# Shaping a minibinder against a bacterial DUF3168 protein

The surface our binder covers is a stretch of β-sheet and its bordering loops on a bacterial DUF3168 domain-containing protein. It mixes acidic, basic, aliphatic and aromatic side chains. The 65-residue binder meets it with two strands, a loop and a helix.

Target: MNDYNILQALRGVYVTSTTTTSDNTSYIDPPESFSPYGKPLWFDEDFIPATSDTMGKTKQSGDSDRGIYQITVYTPINVGDYGKSMSDAVSAIKAVFFNGASNVYQGQKVDILDVTAQGQSENESWVRRIISINYLTFSTR

Starting binder: HRRRLRGIAFLSPDGRNLYRKVVDEDGNVLDSFKTRLPPGMRVSAEALELLAERFLRKYRRMVAQ

All structures and outcomes here are computed, not measured, so the predicted effects on binding may be mistaken. Residues belong to the binder unless marked as the target's.

## R36Q, G40Y and R42Y

Q: What do a glutamine in the strand and two tyrosines in the loop bring?

A: The candidate ranks worse than the start. Q36 and Y40 only graze the target, while Y42, like the arginine, hydrogen-bonds to target T51 through its backbone. The rings add bulk with little new contact.

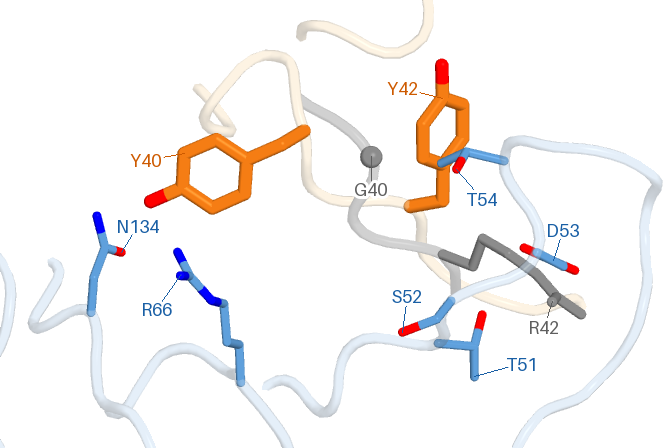
R42Y and G40Y near target T51, R66 and N134, with old side chains gray, new ones orange and target residues blue. These views use one predicted model apiece and draw its polar contacts as dashes; the description keeps to bonds found in a majority of the models.

## D31S and A64V

Q: How does serine fare at strand position 31, with valine near the C-terminus?

A: It is predicted to bind far worse, and no reliable complex emerges. A64 has no steady contact, but D31 pairs with target R128, so losing that salt bridge is a plausible cause.

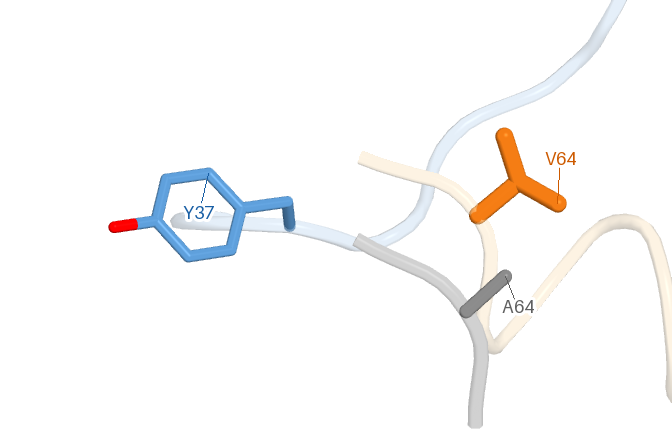
A64V beside target Y37.

## F33W and R54M

Q: What about a larger ring in the strand and an uncharged side chain in the helix?

A: The pair is predicted to weaken binding. W33 keeps phenylalanine's packing on target I130 but not on target R128. M54 still touches target I28, yet cannot replace arginine's bonds to target D46 and the target F47 backbone.

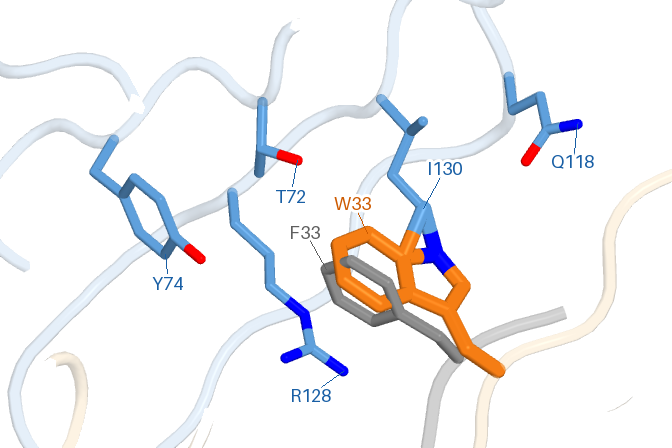
F33W among target T72, Y74, R128 and I130.

## F33R and K58R

Q: Suppose both positions become arginine?

A: This candidate ranks better, and both changes enter the current lead. R33 still packs on target I130 and adds hydrogen bonds to target Q70 and T72, perhaps outweighing the like charge of nearby target R128. In the helix, R58 keeps lysine's salt bridge to target D44, though not its bonds to target D46 and E45.

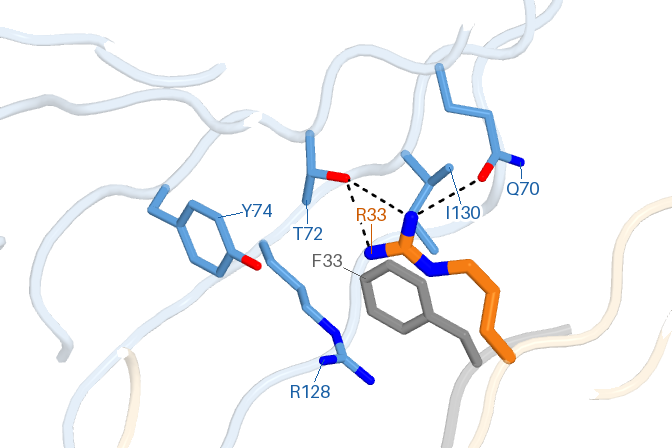
F33R with target Q70, T72, R128 and I130.

## R36S, R42S and L51H

Q: What happens when two arginines shrink to serine and a helix leucine becomes histidine?

A: The result is far superior by the score, and all three changes carry forward. S36 still brushes target I68, S42 bonds to target T51 through its backbone, and H51 packs on target I48 as leucine does. S44 gains a bond to target T51, while R54 loses its salt bridge. These modest shifts do not explain so large a gain.

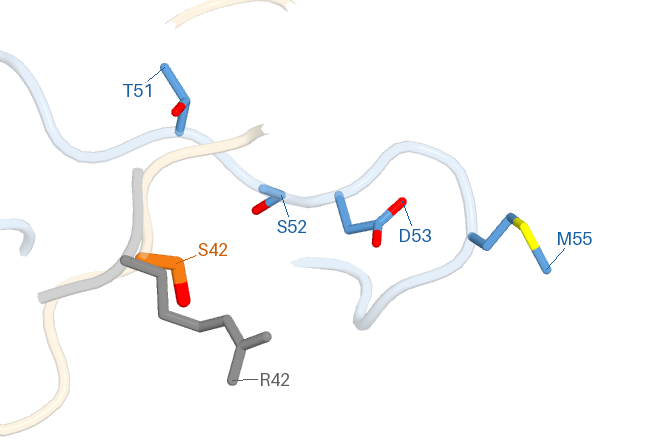
R42S beside target T51, S52 and D53.

## L18T, K34Y and S42A

Q: How do two strand changes combine with alanine in the loop?

A: They rank far worse, with no dependable pose. Threonine is shorter and more polar than L18, which rests on target I48, and alanine lacks the hydroxyl of S42 near target T51. K34 only grazes target Q118. No single cause can be separated.

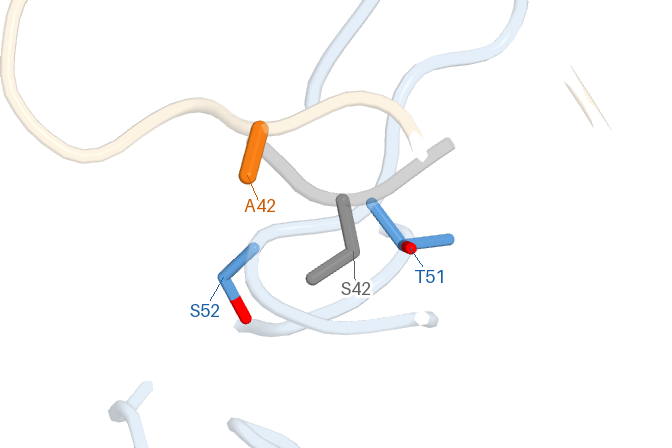
S42A next to target T51 and S52.

## M41I and M62Y

Q: What if two methionines become isoleucine and tyrosine?

A: The changes are predicted to strengthen binding, and both join the current lead. In the loop, I41 keeps contact with target A50 and G67, trading target I48 for target R66 and I68. In the helix, Y62 leaves target Y74, packs on target F34, P36 and W42, and hydrogen-bonds to target S26. A hydroxyl-bearing ring seems suited to this aromatic pocket with its polar edge, though either change could supply the gain.

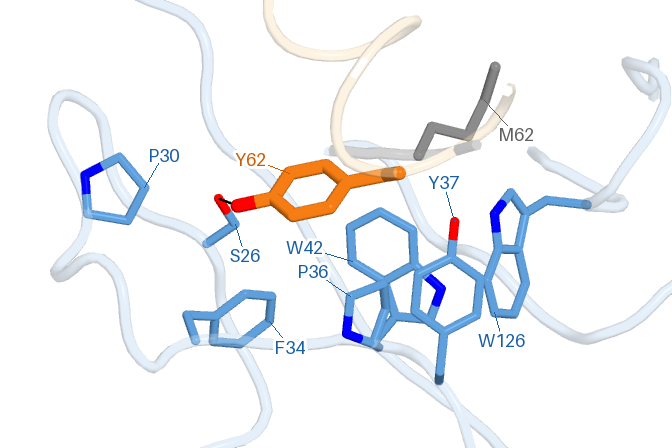
M62Y among target S26, F34, P36 and W42.

## R58Y, Y62L and V63W

Q: How does the helix respond to a new arrangement of aromatic side chains?

A: It is far inferior by the score, and its placement becomes uncertain. The changes remove R58's charge, now paired with target D44 and D46, and the Y62 ring. They also add bulk where V63 fits against target N123 and E124.

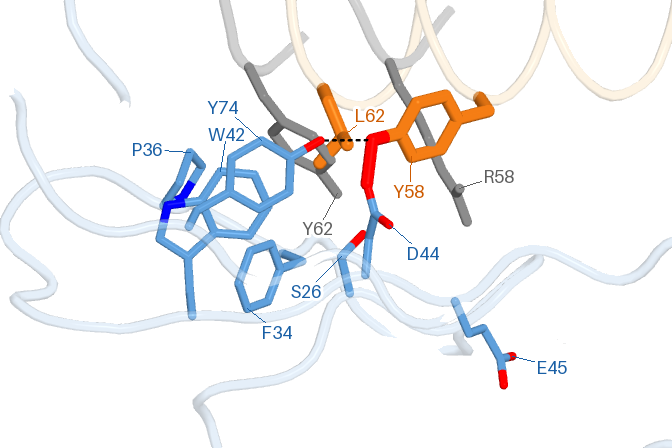
Y62L and R58Y near target F34, W42 and D44.

## H51L and Y59F

Q: What follows from restoring leucine and removing a hydroxyl in the helix?

A: The candidate ranks about the same, so the current lead stands. L51 packs on target I48 just as histidine does, and F59 loses tyrosine's hydrogen bond to target E124. Unless the effects cancel, neither the histidine nor that bond is essential.

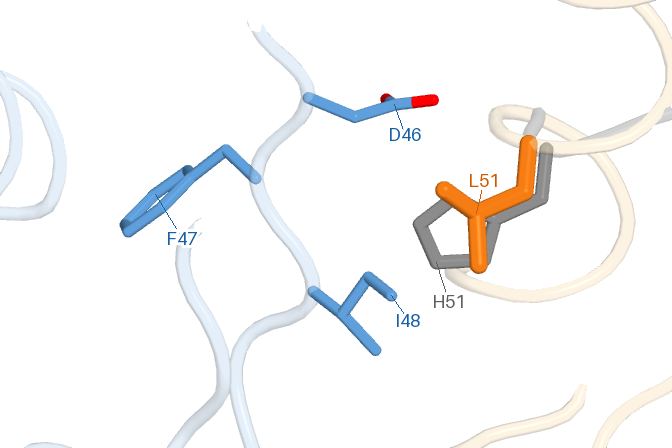
H51L beside target D46, F47 and I48.

## S42R and V63A

Q: Now take arginine back at 42, with alanine at 63. What results?

A: Predicted binding weakens sharply, and the model finds no convincing arrangement. Arginine replaces the small serine bonded to target T51, while alanine offers target N123 and E124 less surface than valine. Either could contribute.

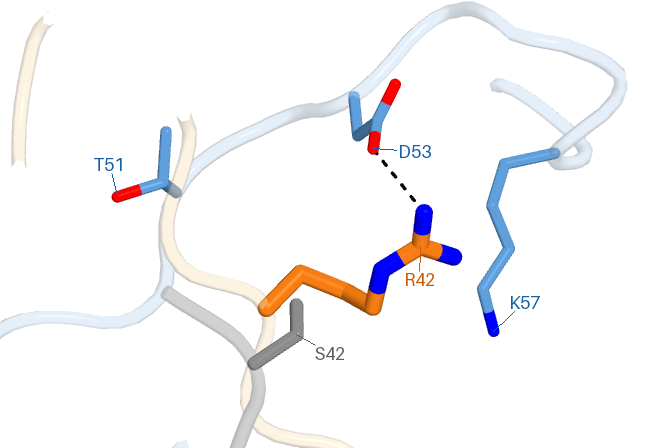
S42R near target T51, D53 and K57.

## R20S and Y62W

Q: What do serine in the strand and tryptophan in the pocket do?

A: Together they rank far worse. S20 loses arginine's salt bridge to target D46 and hydrogen bond to target Q70. W62 retains tyrosine's packing but not its hydrogen bond to target S26. Both positions give up polar contacts, a likely cost.

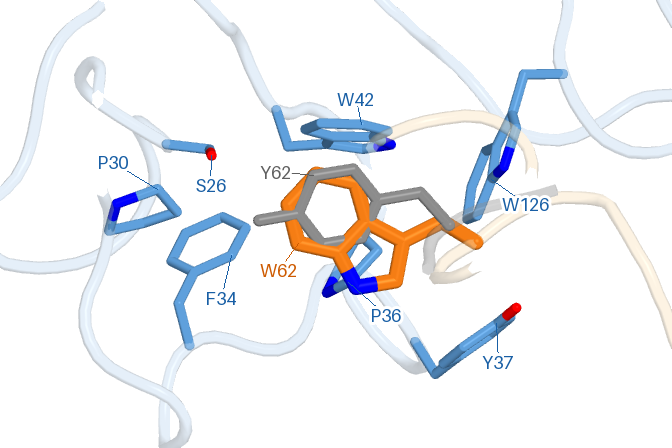
Y62W among target S26, F34, P36 and W42.

## G40N and R54F

Q: How about asparagine in the loop and phenylalanine in the helix?

A: This version is predicted to bind worse. Neither new side chain finds a steady partner, whereas R54 reaches target I28 and D46 in the current lead. Neighboring I41 and S42 also lose contacts, so replacing the flexible glycine may disturb the loop.

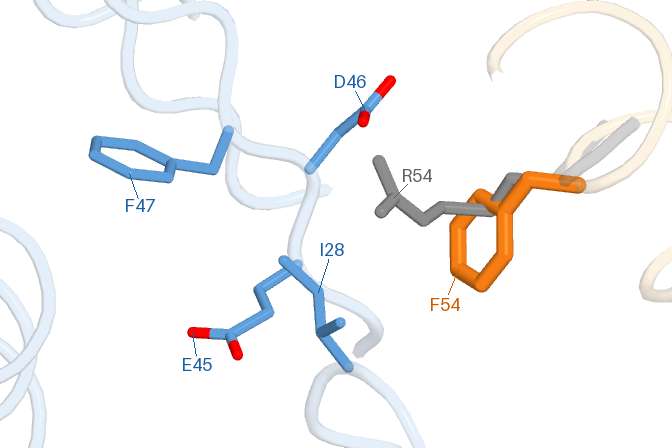
R54F near target I28, D46 and F47.

## I41M and Y59N

Q: What if methionine returns to 41 while 59 becomes asparagine?

A: The candidate is far inferior by the score. M41 still packs, exchanging target R66 for target I48, but N59 no longer reaches target E124. Since the F59 candidate tolerates losing that bond, the missing ring or the methionine seems a likelier cause.

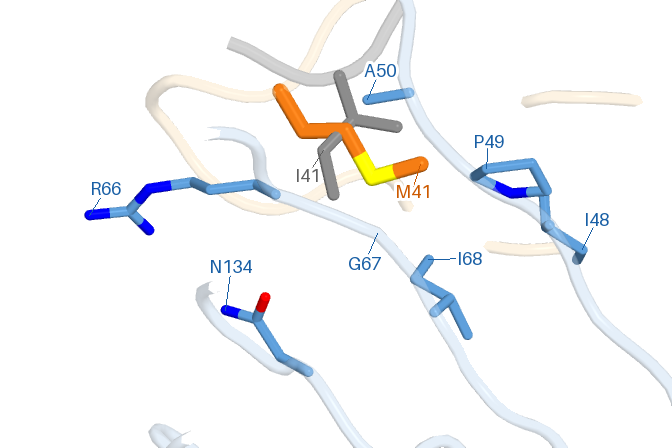
I41M among target I48, A50, R66 and I68.

## R61E and V63W

Q: How does the helix end take a charge reversal and a tryptophan?

A: It ranks far worse, without a trustworthy complex. Glutamate cannot donate the hydrogen bonds R61 makes to the backbone of target P31 and F34. Tryptophan may also crowd valine's place against target N123 and E124.

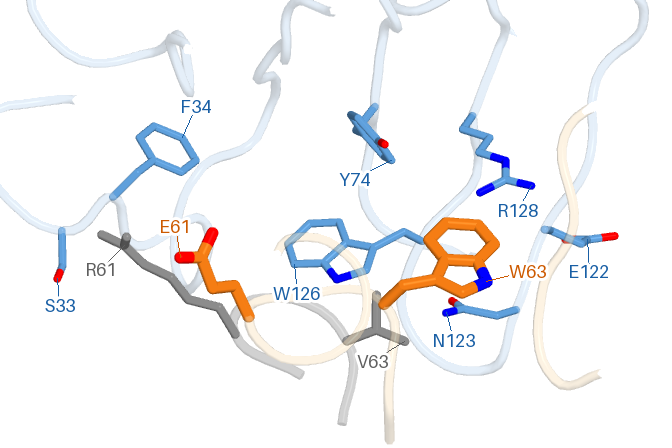
V63W and R61E near target F34, N123 and W126.

## R33M, K34R and Y62M

Q: What comes of two methionines and a swap of lysine for arginine?

A: They are predicted to weaken binding greatly. M33 packs on target R128 and I130 but forfeits arginine's current bonds to target D46, T72 and Y74. M62 loses tyrosine's contacts with target S26, F34 and P36. R34 preserves the backbone bond to target Q118, so suspicion falls on the methionines.

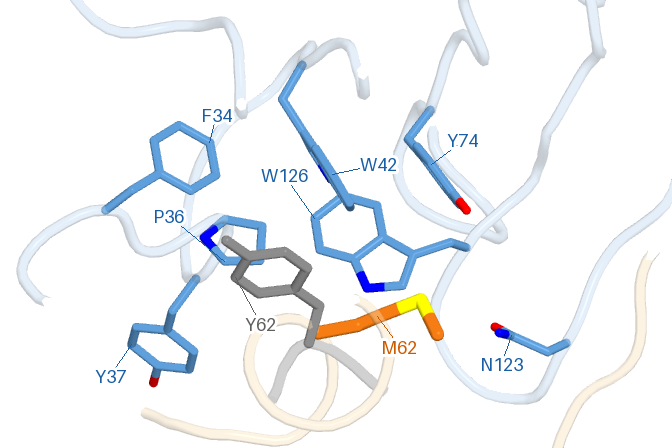
Y62M among target F34, P36, W42 and Y74.

## L18V, R58K and Y59I

Q: What about valine in the strand, with lysine and isoleucine in the helix?

A: The candidate is predicted to bind far worse, and its pose is unresolved. Valine shortens the reach toward target I48, and isoleucine removes the ring beside target E124. Lysine keeps the charge facing target D44 and D46 and forms both salt bridges in the starting design, making it a less obvious cause.

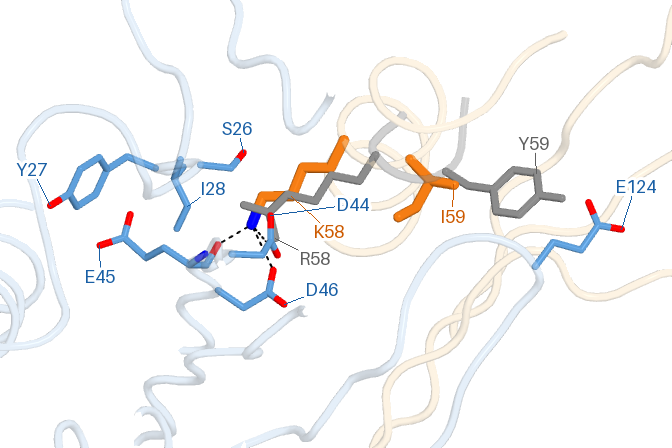
R58K and Y59I near target D44, D46 and E124.

## Y62R and V63A

Q: How does arginine fare in the pocket, with alanine next door?

A: The pair ranks far worse and yields no credible pose. A charged chain replaces the ring against target F34, P36 and W42, while alanine trims the side chain touching target N123 and E124. Both may cost packing.

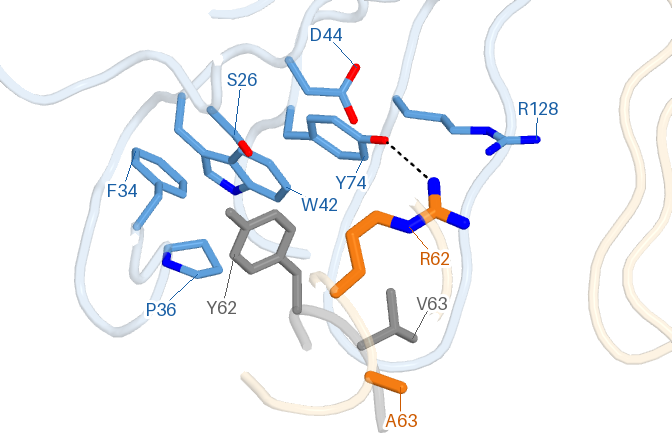
Y62R and V63A near target F34, P36, W42 and R128.

## What this target wants

The best design carries F33R, R36S, M41I, R42S, L51H, K58R and M62Y. It ranks far better than the start, with a confidently predicted interface.

Final binder: HRRRLRGIAFLSPDGRNLYRKVVDEDGNVLDSRKTSLPPGISVSAEALELHAERFLRRYRRYVAQ

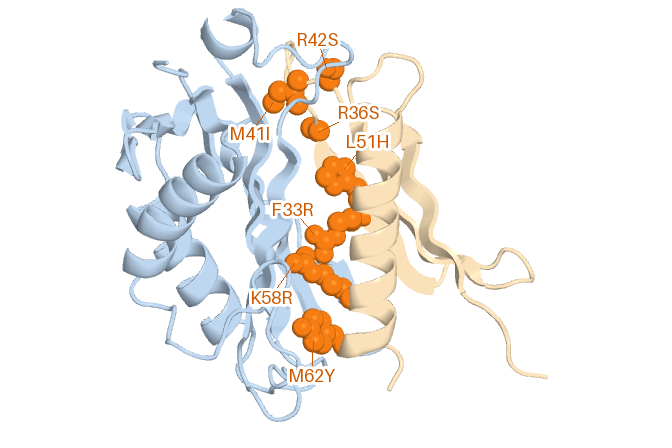
The final complex, with the target pale blue, the binder pale orange and side chains that differ from the start as orange spheres.

The predictions favor arginines at 20, 33, 54 and 58 around target D44 and D46, aspartate at 31 opposite target R128, and arginine at 61 for the target's loop backbone. For packing, they favor tyrosine at 62 in the aromatic pocket, valine at 63, an aromatic ring at 59, and leucine at 18 with histidine or leucine at 51 over target I48. In the binder's loop they favor G40, a compact I41 and a small, polar S42 beside target T51.

Because the changes come in groups, these preferences are inferences. They argue against removing the salt bridges, replacing Y62, resizing V63 or adding bulk at 40 and 42.